# Mutating a nanobody against an ABM domain protein

The target is an ABM domain-containing protein from Gammaproteobacteria, possibly represented here by a single domain.

Target sequence: MAILELVTFKLAAGISNTEFLAENEKLNNWVKSQPGFEYRALAQAEDGSWTDTVFWQNMENASAAQQSFGEEPSLQGMMKVIDMESVKVDHQQIHTMQAPA

Starting nanobody: QVQLVESGGGLVQAGGSLRLSCGASGTIDPNWILGWYRQASGKQRELVASIFGDGTARYADSVKGRFTISRDNAKNTVYLQMNSLKPEDTAVYYCKAVDPQWWFIEQYWGQGTQVTVSS

Modelled complex:
């Protein structure tokens, strides 16, 4: 069953959007090679918080990627720019998904 | 399923030193983020120090230059060396470990150890 992974978070104190987006480029490079990865959109809300939305082919792929994320050396900088206490994660079953023809 | 146990707290005179230790019941992955927090009576728990998988350390401004966090991965242990202690450092000190698989927010806390600094 296809999965929508929804993650919301704030940046660590003193971290700029520019610093965060530099680390995000490493995350983009890593995630696109993960088994079952389909799509990712990273957005910022009006209050400055961030929403990361990732589409996975199934929950097994999403879980394996999450475990691999914690072990990936190139993503250690990402850990330092996120306020880890602000992170919220949800996994939702995708019932329909449409793209332009 | 990691249990954290702090030790090394106690009563010390101002200007003195203490070394806190935090041992884990299981293997702490080298890339976990480890830290020390403290809570003084009637106050919110605050970050004291953290150490990342690459050995980078961060400190609260109030303890910079006096406290040093370190980790020994072979012993599954994190330390806080506290020098030049002040009465304001009196608090319960808590060890924390965070699995970088932060999408599931796996965080572990110790039970705390009391540090009392007399003037």

The site spans helical residues, including Gln66, Phe69, Met79, Lys80, Met84 and Glu85, and strand residues, including Glu5, Val7, Phe9 and Asp52. Both chains are numbered sequentially, without an antibody numbering scheme. All structures and outcomes here are computed predictions, untested by experiment.

Every mutation is in the nanobody, and each trial starts from the best design so far. The starting nanobody has no reliably predicted binding position.

## Trial 1: Val98→Ile, Pro100→Phe, Gln101→Arg, Phe104→Tyr

These four CDR3 mutations raise predicted affinity and are carried forward. A defined complex emerges: Ile98 rests on target Met84, Phe100 on Phe69, Met79 and Met84, and both Arg101 and Tyr104 on Gln66. Burying hydrophobic surface plausibly helps, although no single mutation can take the credit.

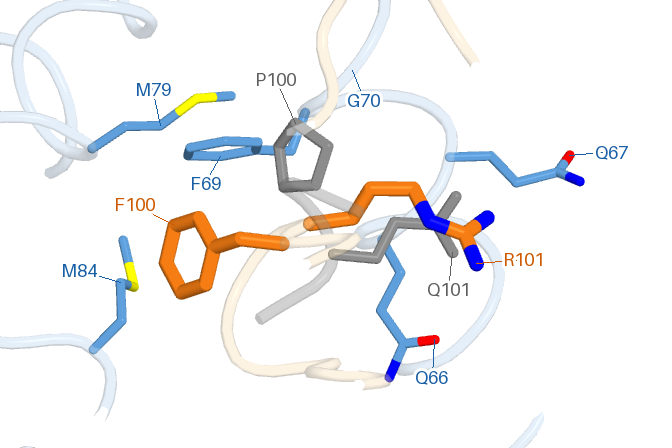
Pro100→Phe and Gln101→Arg near Gln66, Phe69, Met79 and Met84, with old side chains gray, new ones orange and target residues blue. Each close-up shows one of several predicted models, with close polar atoms joined by dashes; the text follows the consensus of the predictions, so the two can differ.

## Trial 2: Phe100→Ile

Isoleucine at 100 lowers predicted affinity sharply. Phenylalanine lay against target Phe69, Met79 and Met84, whereas the variant has no dependable placement. Both residues are hydrophobic, so the patch probably prefers a broad, flat ring to a short, branched chain.

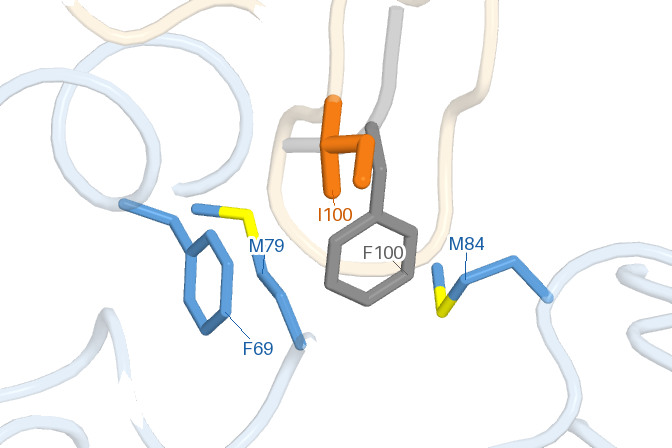
Phe100→Ile beside target Phe69, Met79 and Met84.

## Trial 3: Phe100→Tyr, Trp103→Tyr

The two tyrosines bring a predicted loss, and the pose becomes uncertain. Trp103 covered target Glu5, Val7, Phe9, Val87 and Val89 and hydrogen-bonded to Asp52. A smaller ring may not do both jobs, while Tyr100 would bring a hydroxyl into nonpolar surroundings. Either could be responsible.

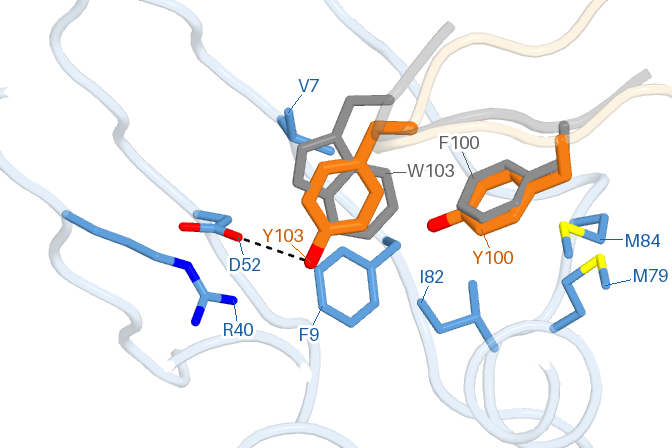
Phe100→Tyr and Trp103→Tyr with target Val7, Phe9, Asp52, Met79 and Met84.

## Trial 4: Gln107→His

With histidine at 107 in CDR3, predicted affinity increases, and the mutation is kept. Glutamine only grazed target Glu85; histidine grazes Met84 as well. Such faint contacts do not fully explain the gain.

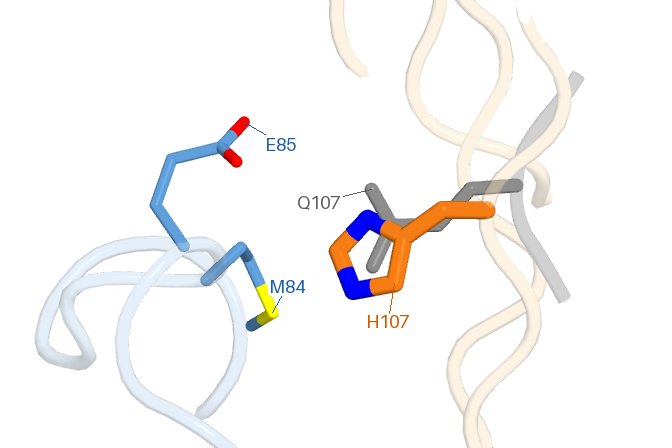
Gln107→His beside target Met84 and Glu85.

## Trial 5: Asn31→His, Ile33→Asp, Phe52→Asp, Ile105→Val

This set produces a large predicted loss, leaving no clear pose. Asn31 hydrogen-bonded to the backbone of target Gly70, Ile33 touched Met84, Phe52 lay on Met79 and Lys80, and Ile105 met Met84 and Val87. Placing two carboxylates against methionines is a likely cost, since burying charge strips away its water.

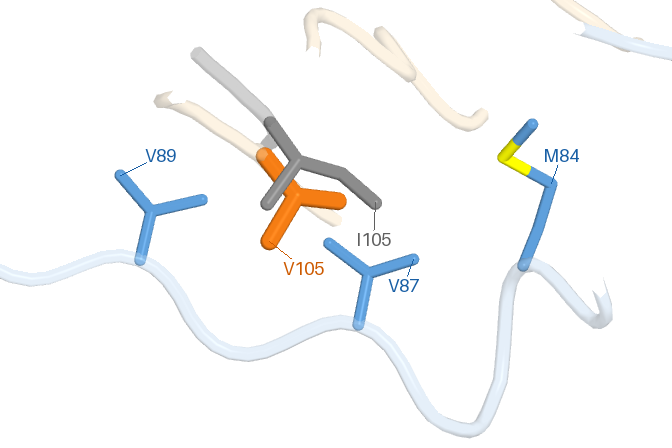
Ile105→Val, overlaid on the earlier pose, near target Met84, Val87 and Val89.

## Trial 6: Ile105→Leu, His107→Ser

Predicted affinity is lower for this pair. Position 105 keeps target Val87 but trades Met84 for Val89, and Ser107 loses histidine's light contacts with Met84 and Glu85. Both withdraw from Met84, which may account for the result.

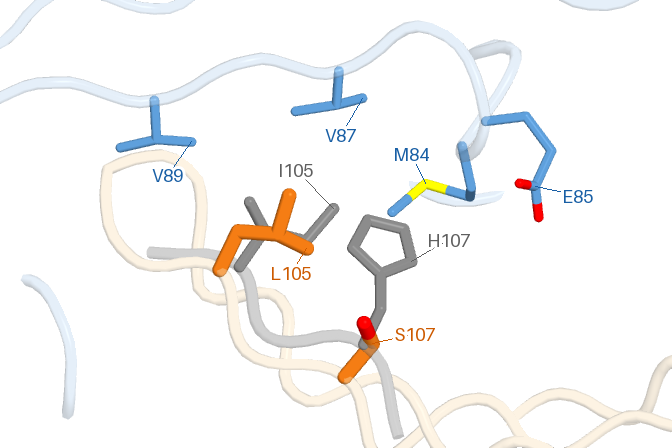
Ile105→Leu and His107→Ser with target Met84, Glu85, Val87 and Val89.

## Trial 7: Trp32→Tyr

Tyrosine at 32 leaves predicted affinity essentially unchanged, and tryptophan stays. Neither ring at this CDR1 position makes lasting contact with the target.

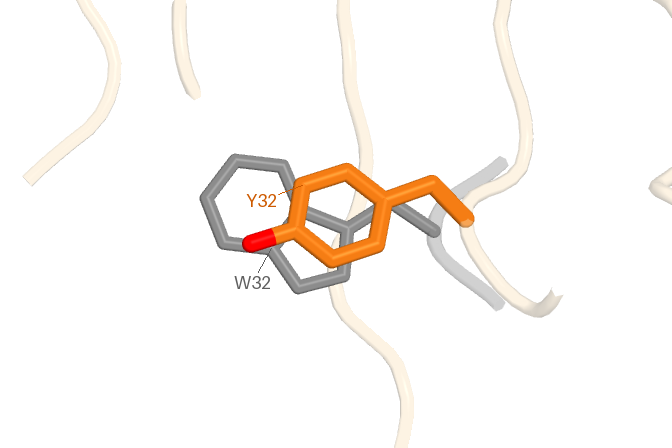
Trp32→Tyr, with no target residue close enough to draw.

## Trial 8: Lys96→His, Arg101→His

Two histidines cause a steep fall in predicted affinity. Lys96 formed a salt bridge with target Glu85, which His96 loses. Arg101 lay along Gln66 and Phe69, while His101 only brushes them and Gly70. Histidine is shorter and mostly neutral, so it probably lacks the reach or charge these positions use.

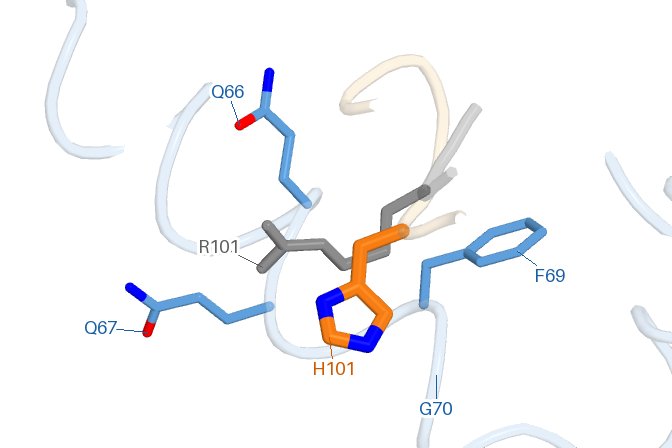
Arg101→His beside target Gln66, Gln67, Phe69 and Gly70.

## Trial 9: Phe52→Ile, Arg101→Tyr, Trp102→Glu, Ile105→Val

Predicted affinity is far lower with these four, and no convincing complex forms. Trp102 sat among target Phe9, Leu27, Phe69, Met78 and Ile82 and hydrogen-bonded to Asp52. Glutamate would put negative charge in that hydrophobic hollow, near another acid. It is a strong suspect, but the other three positions also made contacts.

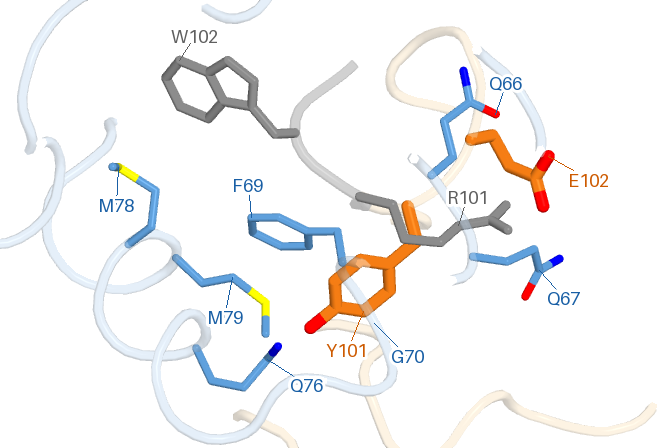
Arg101→Tyr and Trp102→Glu, overlaid on the earlier pose, near target Gln66, Phe69 and Met78.

## Trial 10: Phe100→Gly

Glycine at 100 gives a large predicted loss. The ring's packing on target Met79 and Met84 dwindles to glancing contact with Phe69 and Met79. Nanobody Ile33 also leaves Met84, although Arg101 picks up Gln67. The ring therefore seems to help seat its neighbors too.

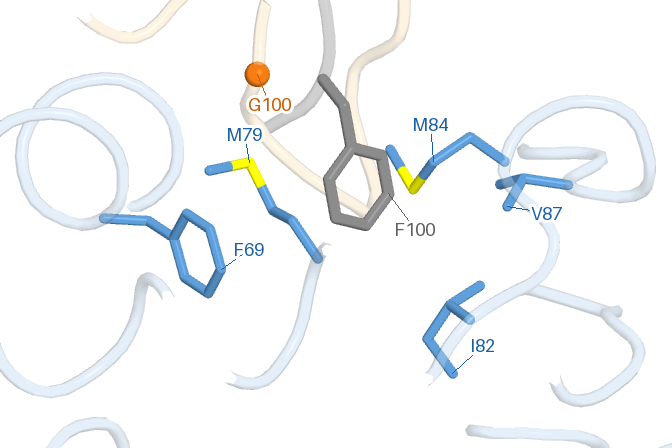
Phe100→Gly with target Phe69, Met79, Ile82, Met84 and Val87.

## Trial 11: Trp103→Ile

Predicted affinity decreases greatly with isoleucine at 103, and the placement becomes unreliable. In this comparison, Trp103 lay against target Glu5, Val7 and Val54, hydrogen-bonding to Glu5 and, through its backbone, to Gln66. Its modelled partners thus vary, but isoleucine offers neither its broad surface nor its ring NH donor.

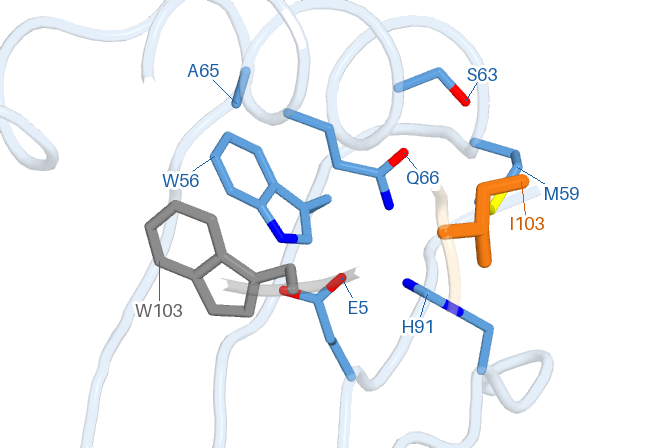
Trp103→Ile, overlaid on the earlier pose, near target Glu5, Trp56 and Gln66.

## Trial 12: Phe100→Leu, Arg101→Lys

This pair carries a heavy predicted loss, with no settled pose. Leucine preserves hydrophobicity and lysine preserves charge. Yet both give up a flat group, the ring on target Met79 and Met84 or the guanidinium of the arginine along Gln66 and Phe69, suggesting that shape matters.

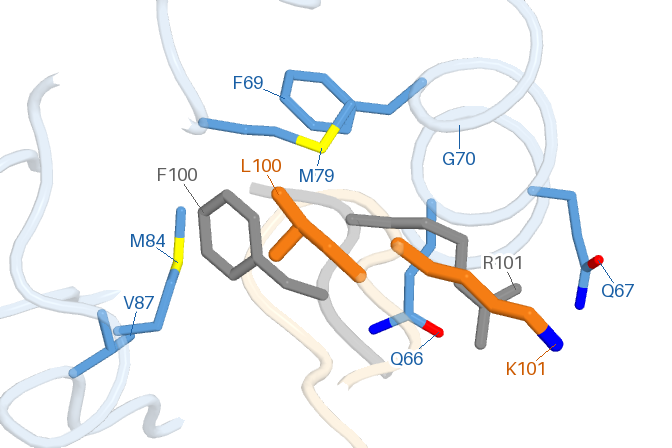
Phe100→Leu and Arg101→Lys near target Gln66, Phe69, Met79 and Met84.

## Trial 13: Asp54→Glu, Thr56→Leu, Arg101→Phe, Trp102→Thr

Together these make predicted affinity much lower and the pose indeterminate. In CDR2, Asp54 formed a salt bridge and Thr56 a hydrogen bond with target Lys80. Leucine cannot supply that hydrogen bond, and threonine would leave much of Trp102's hollow empty. The individual costs cannot be separated.

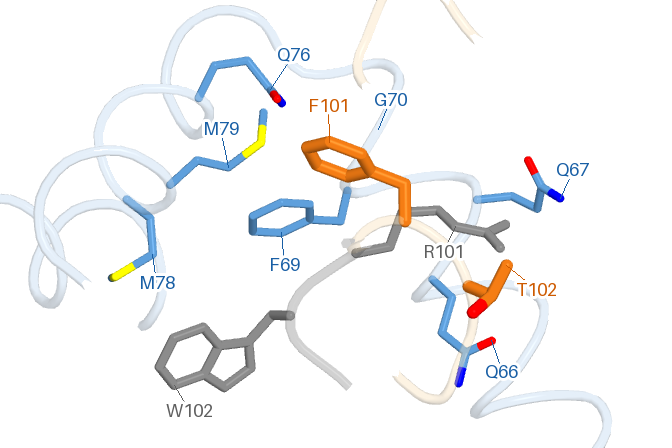
Arg101→Phe and Trp102→Thr, overlaid on the earlier pose, near target Gln66, Phe69 and Met78.

## Trial 14: Ile33→Val, Phe52→Ile, Thr56→Ala, Phe100→Met

A large predicted loss follows these four mutations, with no trustworthy pose. Positions 33, 52 and 100 covered target Met79 and Met84 between them, and Thr56 bonded to Lys80. Every replacement is smaller, so looser packing and the missing hydroxyl may add up.

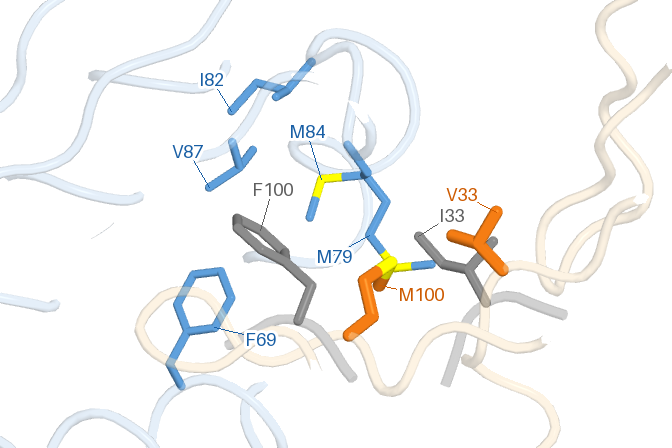
Ile33→Val and Phe100→Met near target Phe69, Met79 and Met84.

## Trial 15: Asn31→Arg, Asp54→Leu, Lys96→Ala, Arg101→Val

Predicted affinity drops steeply for this combination, and the complex is unresolved. Leu54 and Ala96 cannot form the salt bridges to target Lys80 and Glu85. Asn31's bond to Gly70 and Arg101's packing are also at risk, so several losses probably combine.

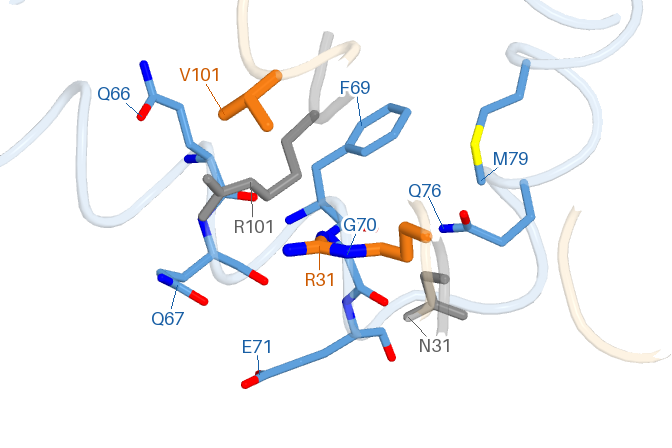
Asn31→Arg and Arg101→Val, overlaid on the earlier pose, near target Gln66, Phe69, Gly70 and Gln76.

## Trial 16: Pro30→Ser, Trp32→Tyr

These CDR1 mutations yield a predicted gain, and both are carried forward. Proline made no persistent contact, whereas Ser30 hydrogen-bonds to target Gln76. Nanobody Asn31 now also rests on Gly70, and Phe100 reaches Met78. Tyr32 stays clear of the target and was neutral alone, so serine is the likelier cause.

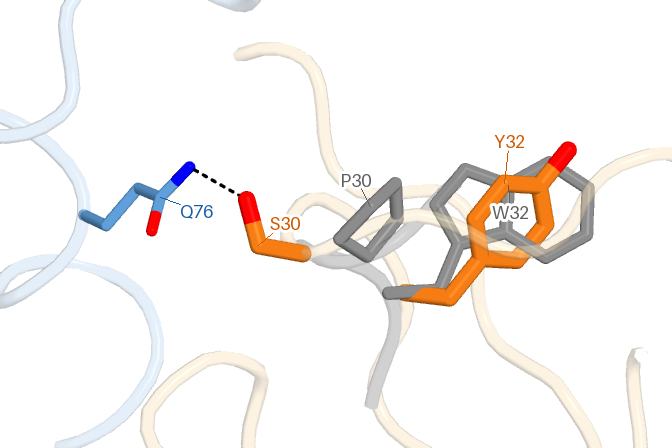
Pro30→Ser and Trp32→Tyr with target Gln76, the old nanobody overlaid on the new pose.

## Trial 17: His107→Met

Methionine at 107 decreases predicted affinity. Histidine now rests on target Met84, and methionine touches both Met84 and Glu85. The contacts do not explain the loss: touching more residues need not mean a better fit.

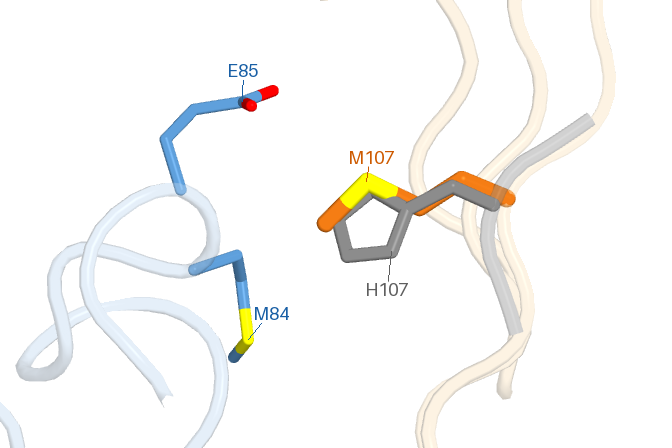
His107→Met beside target Met84 and Glu85.

## Trial 18: Phe52→Asn, Arg58→Pro, Trp102→Leu, Tyr104→Phe

Predicted affinity is far lower after these mutations, and no reliable pose remains. Phe52 lay on target Met79 and Lys80, Arg58 hydrogen-bonded to the Lys80 backbone, Trp102 met Leu27 and Phe69, and Tyr104 met Gln66. Losing two aromatic side chains and a hydrogen-bond donor could each contribute.

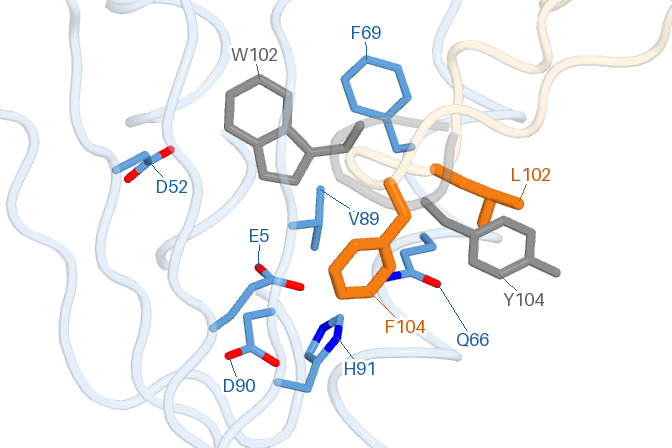
Trp102→Leu and Tyr104→Phe, overlaid on the earlier pose, near target Glu5, Asp52, Gln66 and Phe69.

## What the target asks of a binder

The best design comes from trial 16 and combines the mutations of trials 1, 4 and 16. Its predicted affinity is far higher than the starting nanobody's, and its interface is modelled with moderate confidence.

Final nanobody: QVQLVESGGGLVQAGGSLRLSCGASGTIDSNYILGWYRQASGKQRELVASIFGDGTARYADSVKGRFTISRDNAKNTVYLQMNSLKPEDTAVYYCKAIDFRWWYIEHYWGQGTQVTVSS

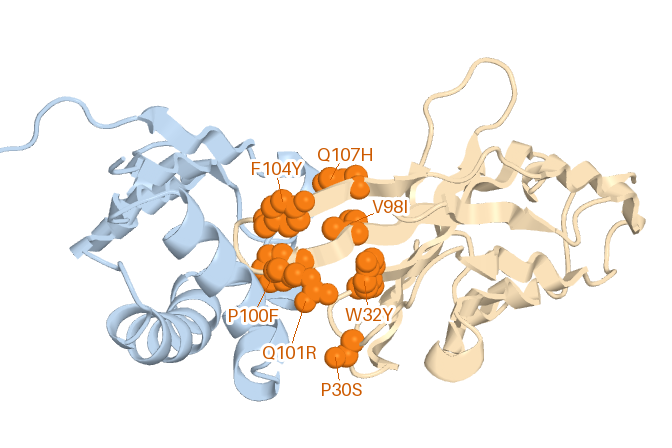
The final complex, with the target pale blue, the nanobody pale orange and side chains that differ from the start as orange spheres.

The predictions favor an aromatic CDR3 core. Phe100 covers target Phe69, Met78, Met79 and Met84, while Trp103 spans the strands and hydrogen-bonds to Asp52. Single mutations support both, as they do histidine at 107 beside Met84.

The remaining preferences are inferred from contacts and combined mutations. They point to Trp102 against target Leu27 and Phe69, Phe52 on Met79 and Lys80, and isoleucines at 33, 98 and 105 around Met84 and Val87. Arg101 and Tyr104 lie along Gln66.

Around this core, the predictions favor matched polar groups: Lys96 for target Glu85; Asp54, Thr56 and Arg58 for Lys80; and Ser30 and Asn31 for Gln76 and the Gly70 backbone. Position 32 accepts either tryptophan or tyrosine. The changes they disfavor are shrinking the core rings, placing acids against hydrophobic patches and removing the salt bridges.